Interviewer: What surface of the target does this nanobody cover?

Designer: It covers one face of a helix, the neighbouring strands and nearby loops on a GIY-YIG nuclease family protein from a Deltaproteobacteria bacterium. The structures, and every gain, loss or tie, are computed estimates rather than measurements.

Interviewer: The target sequence is: MAQVILYQVINIDREEMFFGTTSVELEKEVERLSKLGANGPMKEWKKGDILQWRPLTEKIDENVAKTLHAEIQKKTPPNKFRVIQT

The starting nanobody is: EVQLLESGGGLVQPGGSLRLSCAASGRTDNILAMGWFRQAPGKGREFVATIFPSTGLTYYGDSVKGRFTISRDNSKNTAYLQMNSLRAEDTAVYYCAAYVLRQYKGYTFYLDMYWGQGTQVTVSS

Predicted structure:
């Protein structure tokens, strides 16, 4: 069974966040996402924006992680943060 | 703040069946998933099964697929694991687990994993 982590990336300046899953190290995943340009969730983010990222799980079954991703995607954070659809 | 209580373990012959229960109590309204892991002596924890209350979706580890069934009673926040066609290699301590969504400082989500104390299942002649 493939194993991935579920993670969160937060843009403090834009009050936005998104979730994802990855089998690679989270720092490398965030670097990859930053290079996607118009095809990625960071397309409107600026280089100087203050970002935070963290794992939400350890490596777990890929299907469980993707289903958790879908569940958390529906949650509304307090403080008017917007969840970018991923 | 979430407590999990397993029951239903025991000694059973190969080919037999057992049903495990896991009752959740406390602040249960943010439980996203409930399930079981197991740990045999000298081995790491192995994923067994998970159920999502909101959708009823279920997932199973490869070693138990087709023999074990996870289900849930919505009114009692209780998950069940029906274990059929038991084999010696199913001998383990079975741990109930729950994924609970918690918000912290308004920006950050935490996904906490709560564990029960474990219940022993022994499959032996």
């Amino acid at each position: 069974m493939a194993q991935v982590i579920l993670y969160q990336v937060i843009n403090i300046d834009r009050e936005e966040m998104f979730f994802g899953t990855t089998s690679v190290e989270l720092e490398k995943e965030v670097e990859r996402l930053s290079k996607l340009g118009a095809n990625g969730p960071m397309k409107e983010w600026k280089k100087g924006d203050i970002l935070q990222w963290r794992p939400l799980t350890e490596k777990i079954d890929e299907n469980v992680a993707k289903t958790l991703h879908a569940e958390i995607q529906k949650k509304t954070p307090p403080n008017k943060f917007r969840v970018i659809q991923t | 703040e979430v407590q999990l209580l397993e029951s239903g373990g025991g000694l059973v012959q190969p080919g037999g069946s057992l049903r495990l229960s896991c009752a959740a109590s406390g602040r249960t309204d943010n439980i996203l998933a409930m399930g079981w892991f197991r740990q045999a002596p000298g081995k790491g924890r192995e994923f067994v099964a998970t159920i999502f209350p909101s959708t009823g979706l279920t997932y199973y580890g490869d070693s138990v697929k087709g023999r074990f069934t996870i289900s849930r009673d919505n009114s009692k926040n209780t998950a069940y694991l029906q274990m059929n066609s038991l084999r010696a290699e199913d001998t383990a301590v079975y741990y109930c687990a729950a994924y609970v969504l918690r918000q912290y400082k308004g920006y950050t989500f935490y996904l906490d994993m709560y564990w029960g104390q474990g219940t022993q299942v022994t499959v032996s002649s």

Where do they meet?

Designer: Numbering each chain sequentially, with no antibody scheme, the binder's L32 in CDR1 and F52 in CDR2 lie on the helix around target L68. CDR3 spans helix and strands, with the backbone of its F109 hydrogen-bonded to target Q8 and R54. Each round is compared with the parent, the best design so far.

Interviewer: Are L32T and Y107V, made together in the binder, favourable?

Designer: No, they are predicted to be unfavourable. T32 keeps target L68 and adds E71. In CDR3, V107 still meets target F81 but loses the tyrosine's contact with N79, and binder Q103 loses a hydrogen bond to the target's T76 backbone. Either change could be responsible.

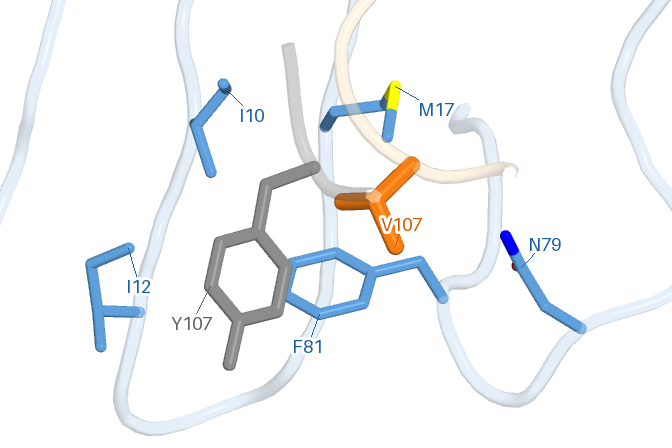
Y107V is shown near target I10, N79 and F81, with the old side chain gray, the new one orange and target residues blue. Dashes in these pictures mark polar contacts in a single prediction; the discussion ignores those that don't recur across predictions.

Interviewer: Does F52L with Y99D leave binding intact?

Designer: No, it severely impairs predicted binding. The parent's F52 covers target V64, T67, L68 and E71, while Y99 in CDR3 rests on target L68. The variant cannot be placed reliably, so a cost for bringing charge to this greasy patch is only a guess.

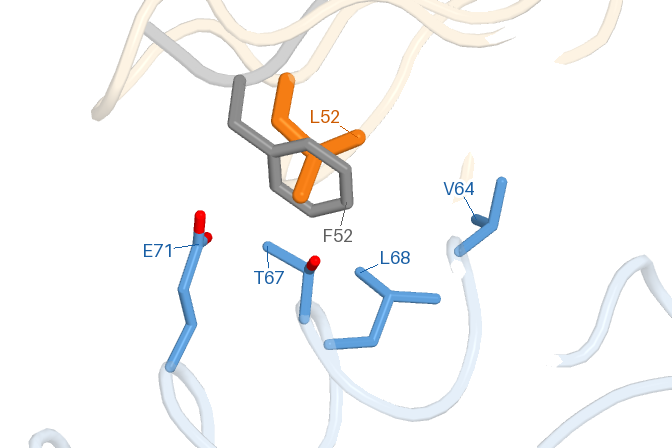
F52L is shown with target V64, T67, L68 and E71.

Interviewer: Is the effect of L111I on affinity positive, negative or null?

Designer: About null, as modelled, and the parent stays. This CDR3 residue keeps target L68 and trades L56 for T57, suggesting room for a differently branched side chain of equal size. Binder Q103 again loses its hydrogen bond, at no evident cost.

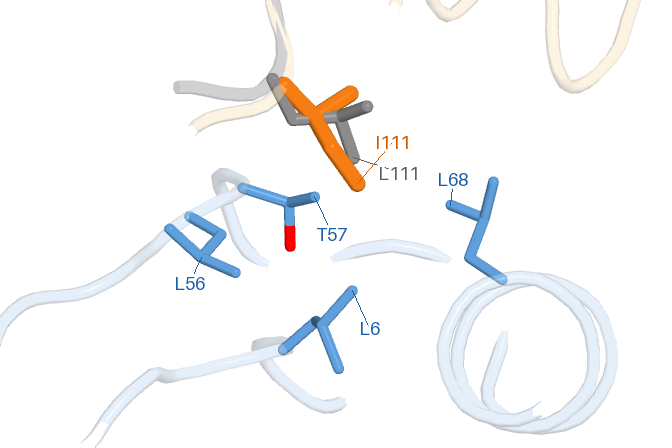
L111I is shown with target L6, L56, T57 and L68.

Interviewer: Is F52Y with G106W a gain or a loss?

Designer: A large predicted loss. One change adds a hydroxyl against the helix, and the other puts a bulky ring where a CDR3 glycine skims target P77, P78 and N79. No dependable arrangement emerges, so contacts cannot explain the result.

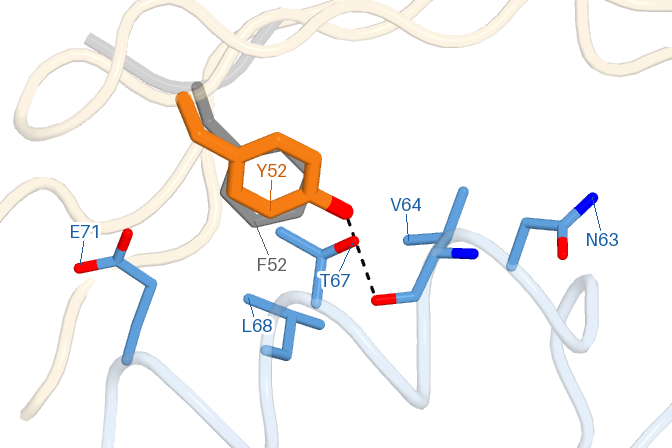
F52Y is shown with target V64, T67, L68 and E71.

Interviewer: What do Y99M and Y107T do to complex formation?

Designer: It is predicted to be strongly disfavoured. M99 still touches target L68, while T107 keeps target F81, loses N79 and gains a backbone hydrogen bond to Q8. Binder F109 leaves target K75, and binder Q103 loses its hydrogen bond. The aromatic rings may supply packing that their replacements cannot.

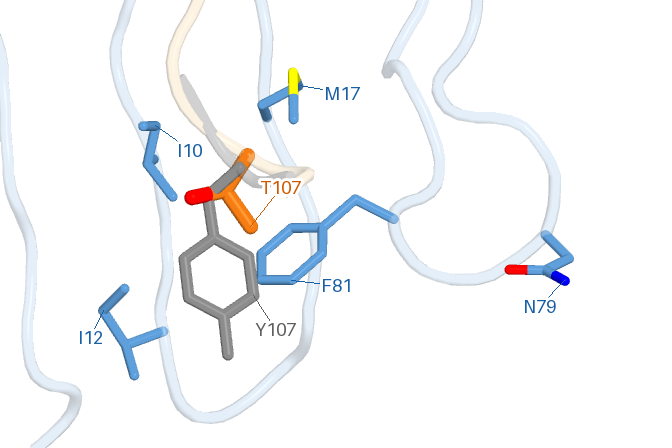
Y107T is shown with target I10, I12, N79 and F81.

Interviewer: Is F52V alone a favourable change?

Designer: No, it is computed to be unfavourable. Valine retains target T67 and E71 but no longer reaches V64 or L68. Binder L32, T50 and Y59 also lose helix contacts, despite gains at binder Y99 and Y107. The phenyl ring probably helps seat its neighbours on the hydrophobic face.

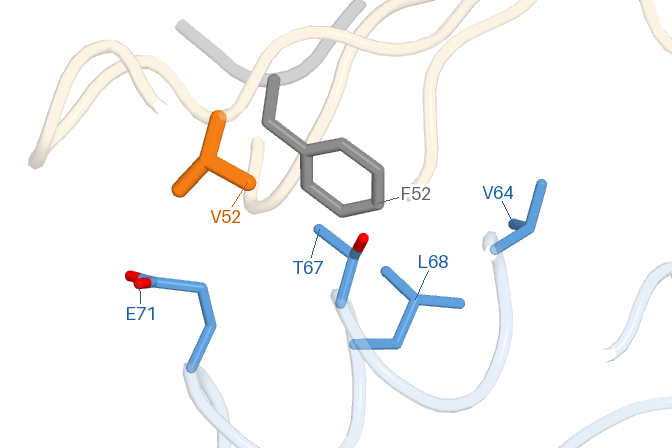
F52V is shown with target V64, T67, L68 and E71.

Interviewer: Does T108E with M113Q leave binding intact?

Designer: Yes, and it improves predicted binding, so both CDR3 changes enter the parent. E108, like the threonine, only grazes the strands, and Q113 brushes target E58 where methionine had no lasting contact. The backbones of binder K105 and Y107 gain hydrogen bonds to target N79 and Q8 respectively, while binder Q103 loosens its hold. The loop may settle better, though neither change can be credited alone.

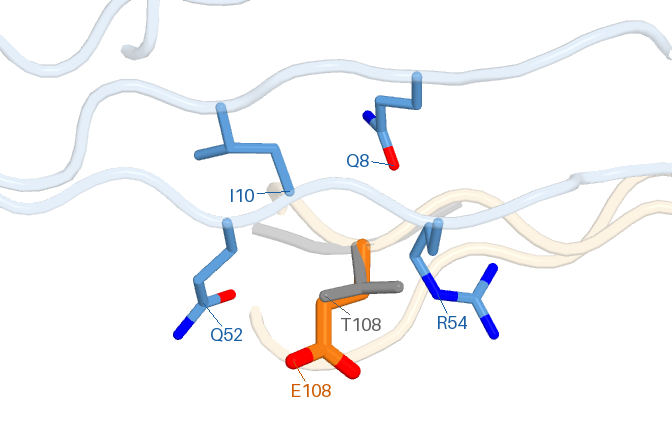
T108E is shown with target Q8, I10, Q52 and R54.

Interviewer: Is the effect of A33G with L101S positive, negative or null?

Designer: Strongly negative, by prediction. L101 in CDR3 lies against target I72 and K75, whereas serine scarcely reaches K75. In CDR1, G33 gives up a faint touch on target L68. Lost hydrophobic cover is a plausible cause, as is glycine's extra flexibility.

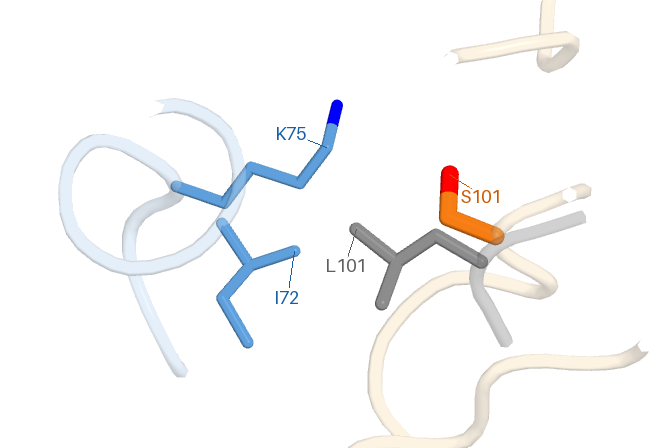
L101S is shown with target I72 and K75.

Interviewer: Is G106L a gain or a loss?

Designer: Seemingly a loss in modelled binding. L106 makes a backbone hydrogen bond to target N79, which glycine only skims, but binder F109 loses its bond to target Q8 and its packing on Q8 and L56. A side chain here may pull the loop out of register.

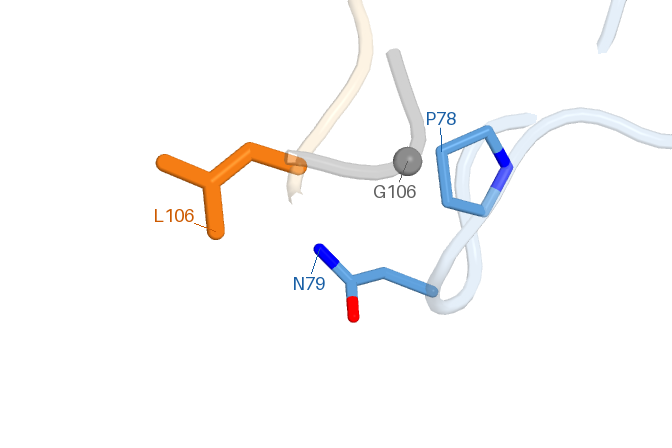
G106L is shown with target P78 and N79.

Interviewer: What is the outlook for the complex with Y107S and Y110R?

Designer: Its formation is predicted to be disfavoured. S107 keeps the backbone bond to target Q8 but loses the ring's contacts with I10 and I12. At CDR3 position 110, a ring lying on target R54 becomes a like charge beside it. Lost packing and repulsion may outweigh a new salt bridge from binder E108 to that arginine.

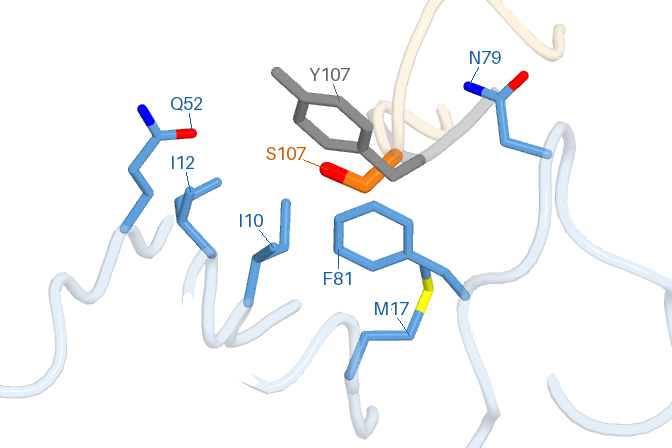
Y107S is shown with target I10, I12, Q52 and F81.

Interviewer: Are F109V and L111F favourable together?

Designer: No, they are expected to be highly unfavourable. V109 preserves the backbone bonds but loses target M17, L56, I72 and K75. F111 picks up target L56 and T57 while leaving I72. Valine looks too short for the space between strands and helix, though its effect is not isolated.

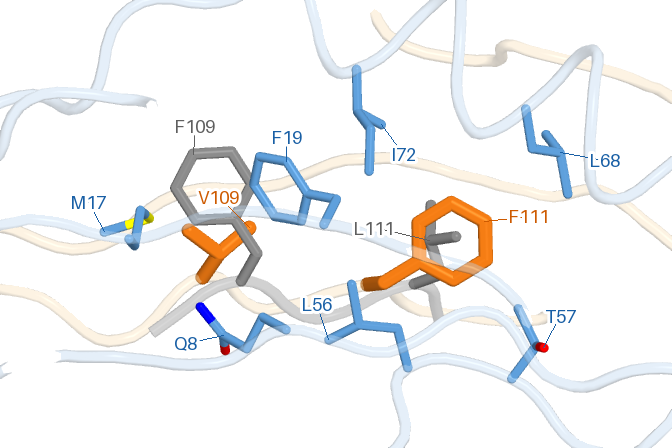
F109V and L111F are shown with target M17, F19, L56, L68 and I72.

Interviewer: Does F52Y with L111F leave binding intact?

Designer: No, modelled binding is badly impaired. Y52 hydrogen-bonds to the helix backbone but leaves target V64 and L68, and binder L32 and Y59 lose contacts there too. F111 gains packing and a backbone bond with target L56. The new bonds apparently cannot make up for a disturbed fit on the helix.

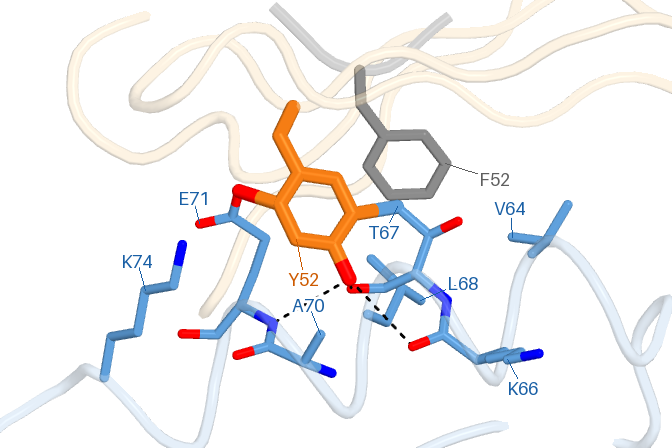
F52Y is shown with target V64, T67, L68, A70 and E71.

Interviewer: Is L57T with Q103I positive, negative or null for affinity?

Designer: Positive in the prediction, and both are carried forward. I103 rests on target P78, which glutamine only brushes, and a nonpolar side chain suits proline's ring. In CDR2, T57 drops leucine's faint contact with target T67. The proline contact is a tempting explanation, but the changes come together.

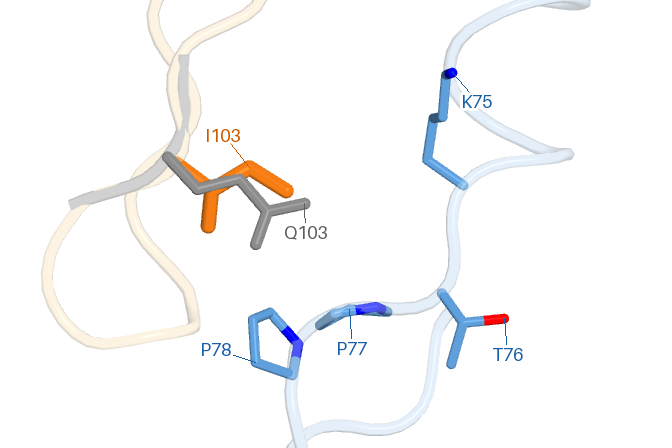
Q103I is shown with target K75, T76, P77 and P78.

Interviewer: Is E108I with D112T a gain or a loss?

Designer: A computed loss. I108 leans on target R54, whereas the glutamate only grazes the strands, and CDR3 position 112 has no lasting contact before or after. The contacts do not explain this, although removing negative charge near an arginine might matter.

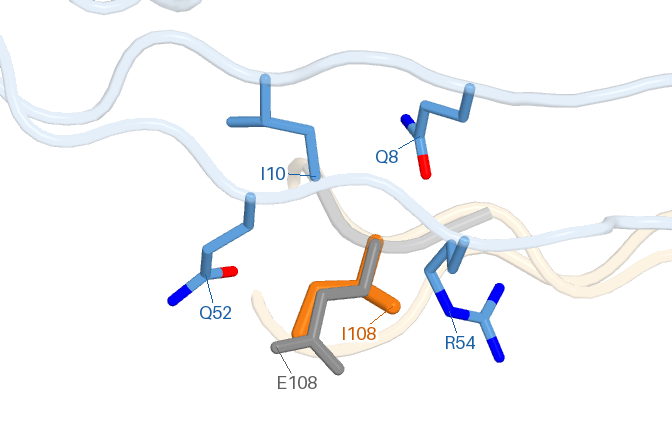
E108I is shown with target Q8, I10, Q52 and R54.

Interviewer: How do S54R and G106L affect complex formation?

Designer: It is predicted to be disfavoured. In CDR2, serine's hydrogen bond to target E71 becomes a salt bridge, but the new arginine also approaches the positive target K74. L106 meets target P78 and N79, while binder F109 loses its backbone bond to target R54. That echoes G106L alone, so the arginine's share is unclear.

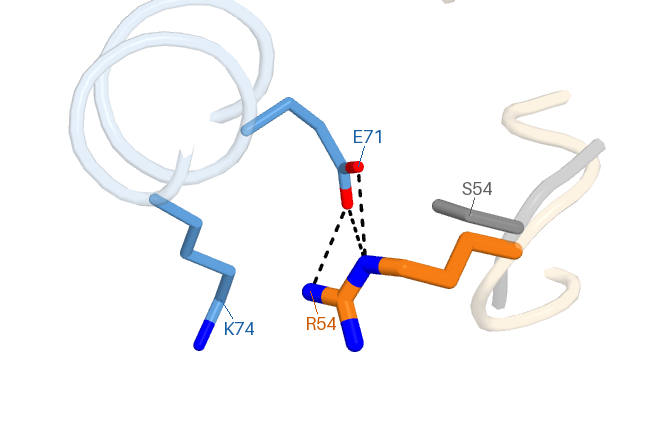
S54R is shown with target E71 and K74.

Interviewer: Is T50N with Y110N favourable?

Designer: No, unfavourable as modelled. CDR2 position 50 only grazes target V64 either way, and binder F47 replaces Y59 against that valine. N110 hydrogen-bonds to target R54 where tyrosine lay against it. A broad ring may suit the arginine better than a small amide does.

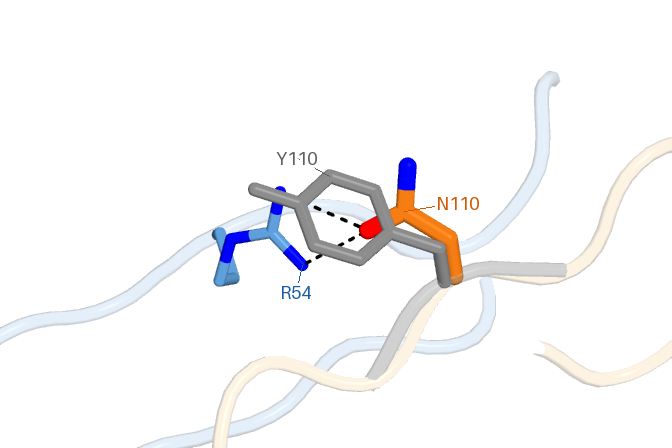
Y110N is shown with target R54.

Interviewer: Does L32F leave binding intact?

Designer: Yes, and predicted binding improves, so it joins the parent. Leucine rests on target L68, while phenylalanine extends across L68, E71, I72 and K75. Binder framework residues F37 and F47 gain contacts, although binder S54 loses its bond to target E71 and binder F52 leaves target V64. The larger ring probably covers the helix more fully.

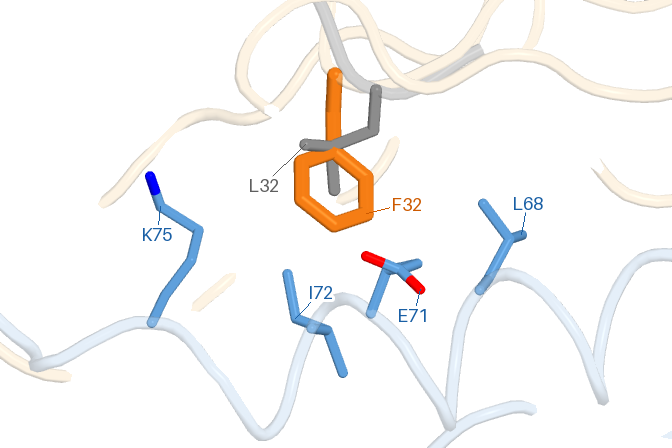
L32F is shown with target L68, E71, I72 and K75.

Interviewer: Is the effect of F109W positive, negative or null?

Designer: Sharply negative for computed affinity. Tryptophan adds packing on target Q8, M17 and K75, but the backbone bond to target R54 disappears, and binder L101 leaves target I72. The larger ring may overfill the site and lift the backbone off the strand.

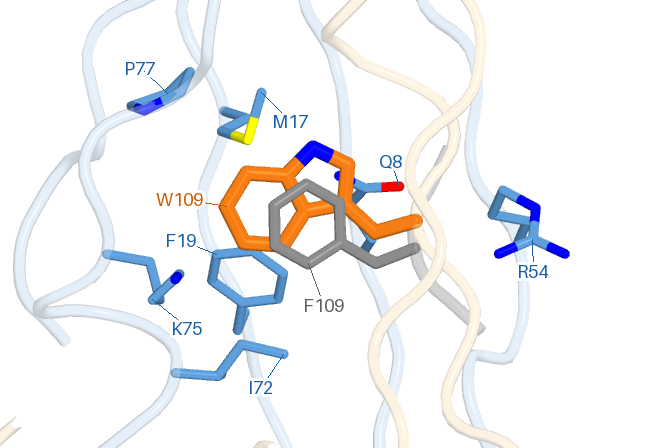
F109W is shown with target Q8, M17, F19, R54 and I72.

Interviewer: Is E108D with Y110L a gain or a loss?

Designer: Seemingly a loss, on the prediction. D108 keeps contact with target R54 and adds a salt bridge. L110 shifts to target L56, giving up tyrosine's packing and hydrogen bond with the arginine. The salt bridge may be too little compensation.

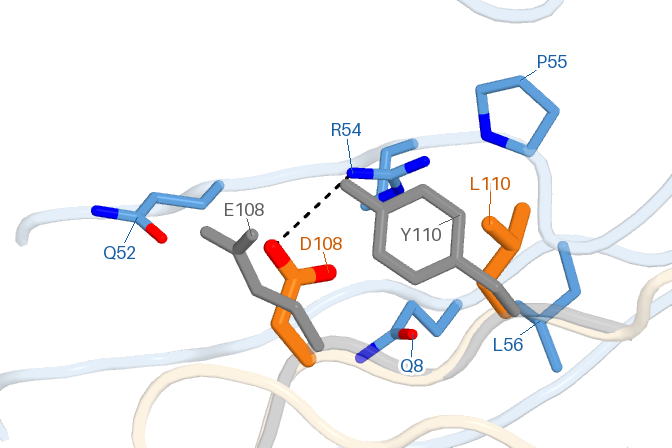
Y110L and E108D are shown with target Q52, R54 and L56.

Interviewer: Which design is best overall?

Designer: The one carrying L32F, L57T, Q103I, T108E and M113Q, which has a confidently modelled interface and is predicted to bind far better than the start. Its sequence is: EVQLLESGGGLVQPGGSLRLSCAASGRTDNIFAMGWFRQAPGKGREFVATIFPSTGTTYYGDSVKGRFTISRDNSKNTAYLQMNSLRAEDTAVYYCAAYVLRIYKGYEFYLDQYWGQGTQVTVSS

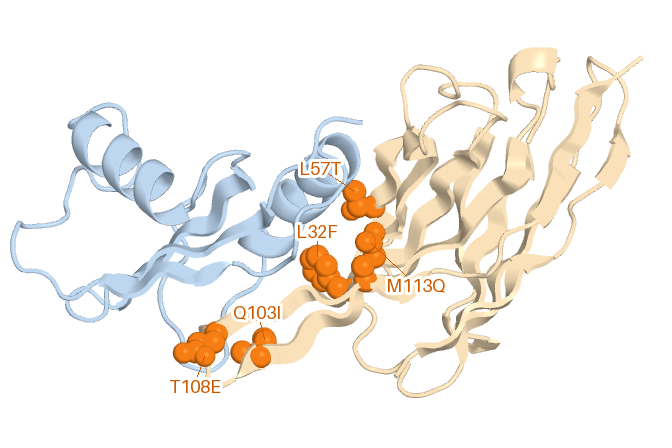
The whole final complex is shown with the target pale blue, the binder pale orange and side chains that differ from the start as orange spheres.

Interviewer: What does this target want from a binder?

Designer: On the helix, the predictions favour broad hydrophobic cover of target V64, L68 and I72. The binder supplies phenylalanines at 32 and 52, both supported by single changes, alongside Y99, L101 and leucine or isoleucine at 111.

Along the strands, they favour a CDR3 backbone bonded to target Q8 and R54, with phenylalanine at binder position 109 and glycine at 106. Paired changes suggest, less firmly, tyrosines at 107 and 110, glutamate at 108, and isoleucine at 103 against target P78.

They discourage shrinking these aromatic residues, enlarging binder positions 106 or 109, and probably adding a hydroxyl at 52 or positive charge beside target R54 or K74. An added hydrogen bond or salt bridge is generally not favoured when it comes at the expense of that packing or backbone pairing.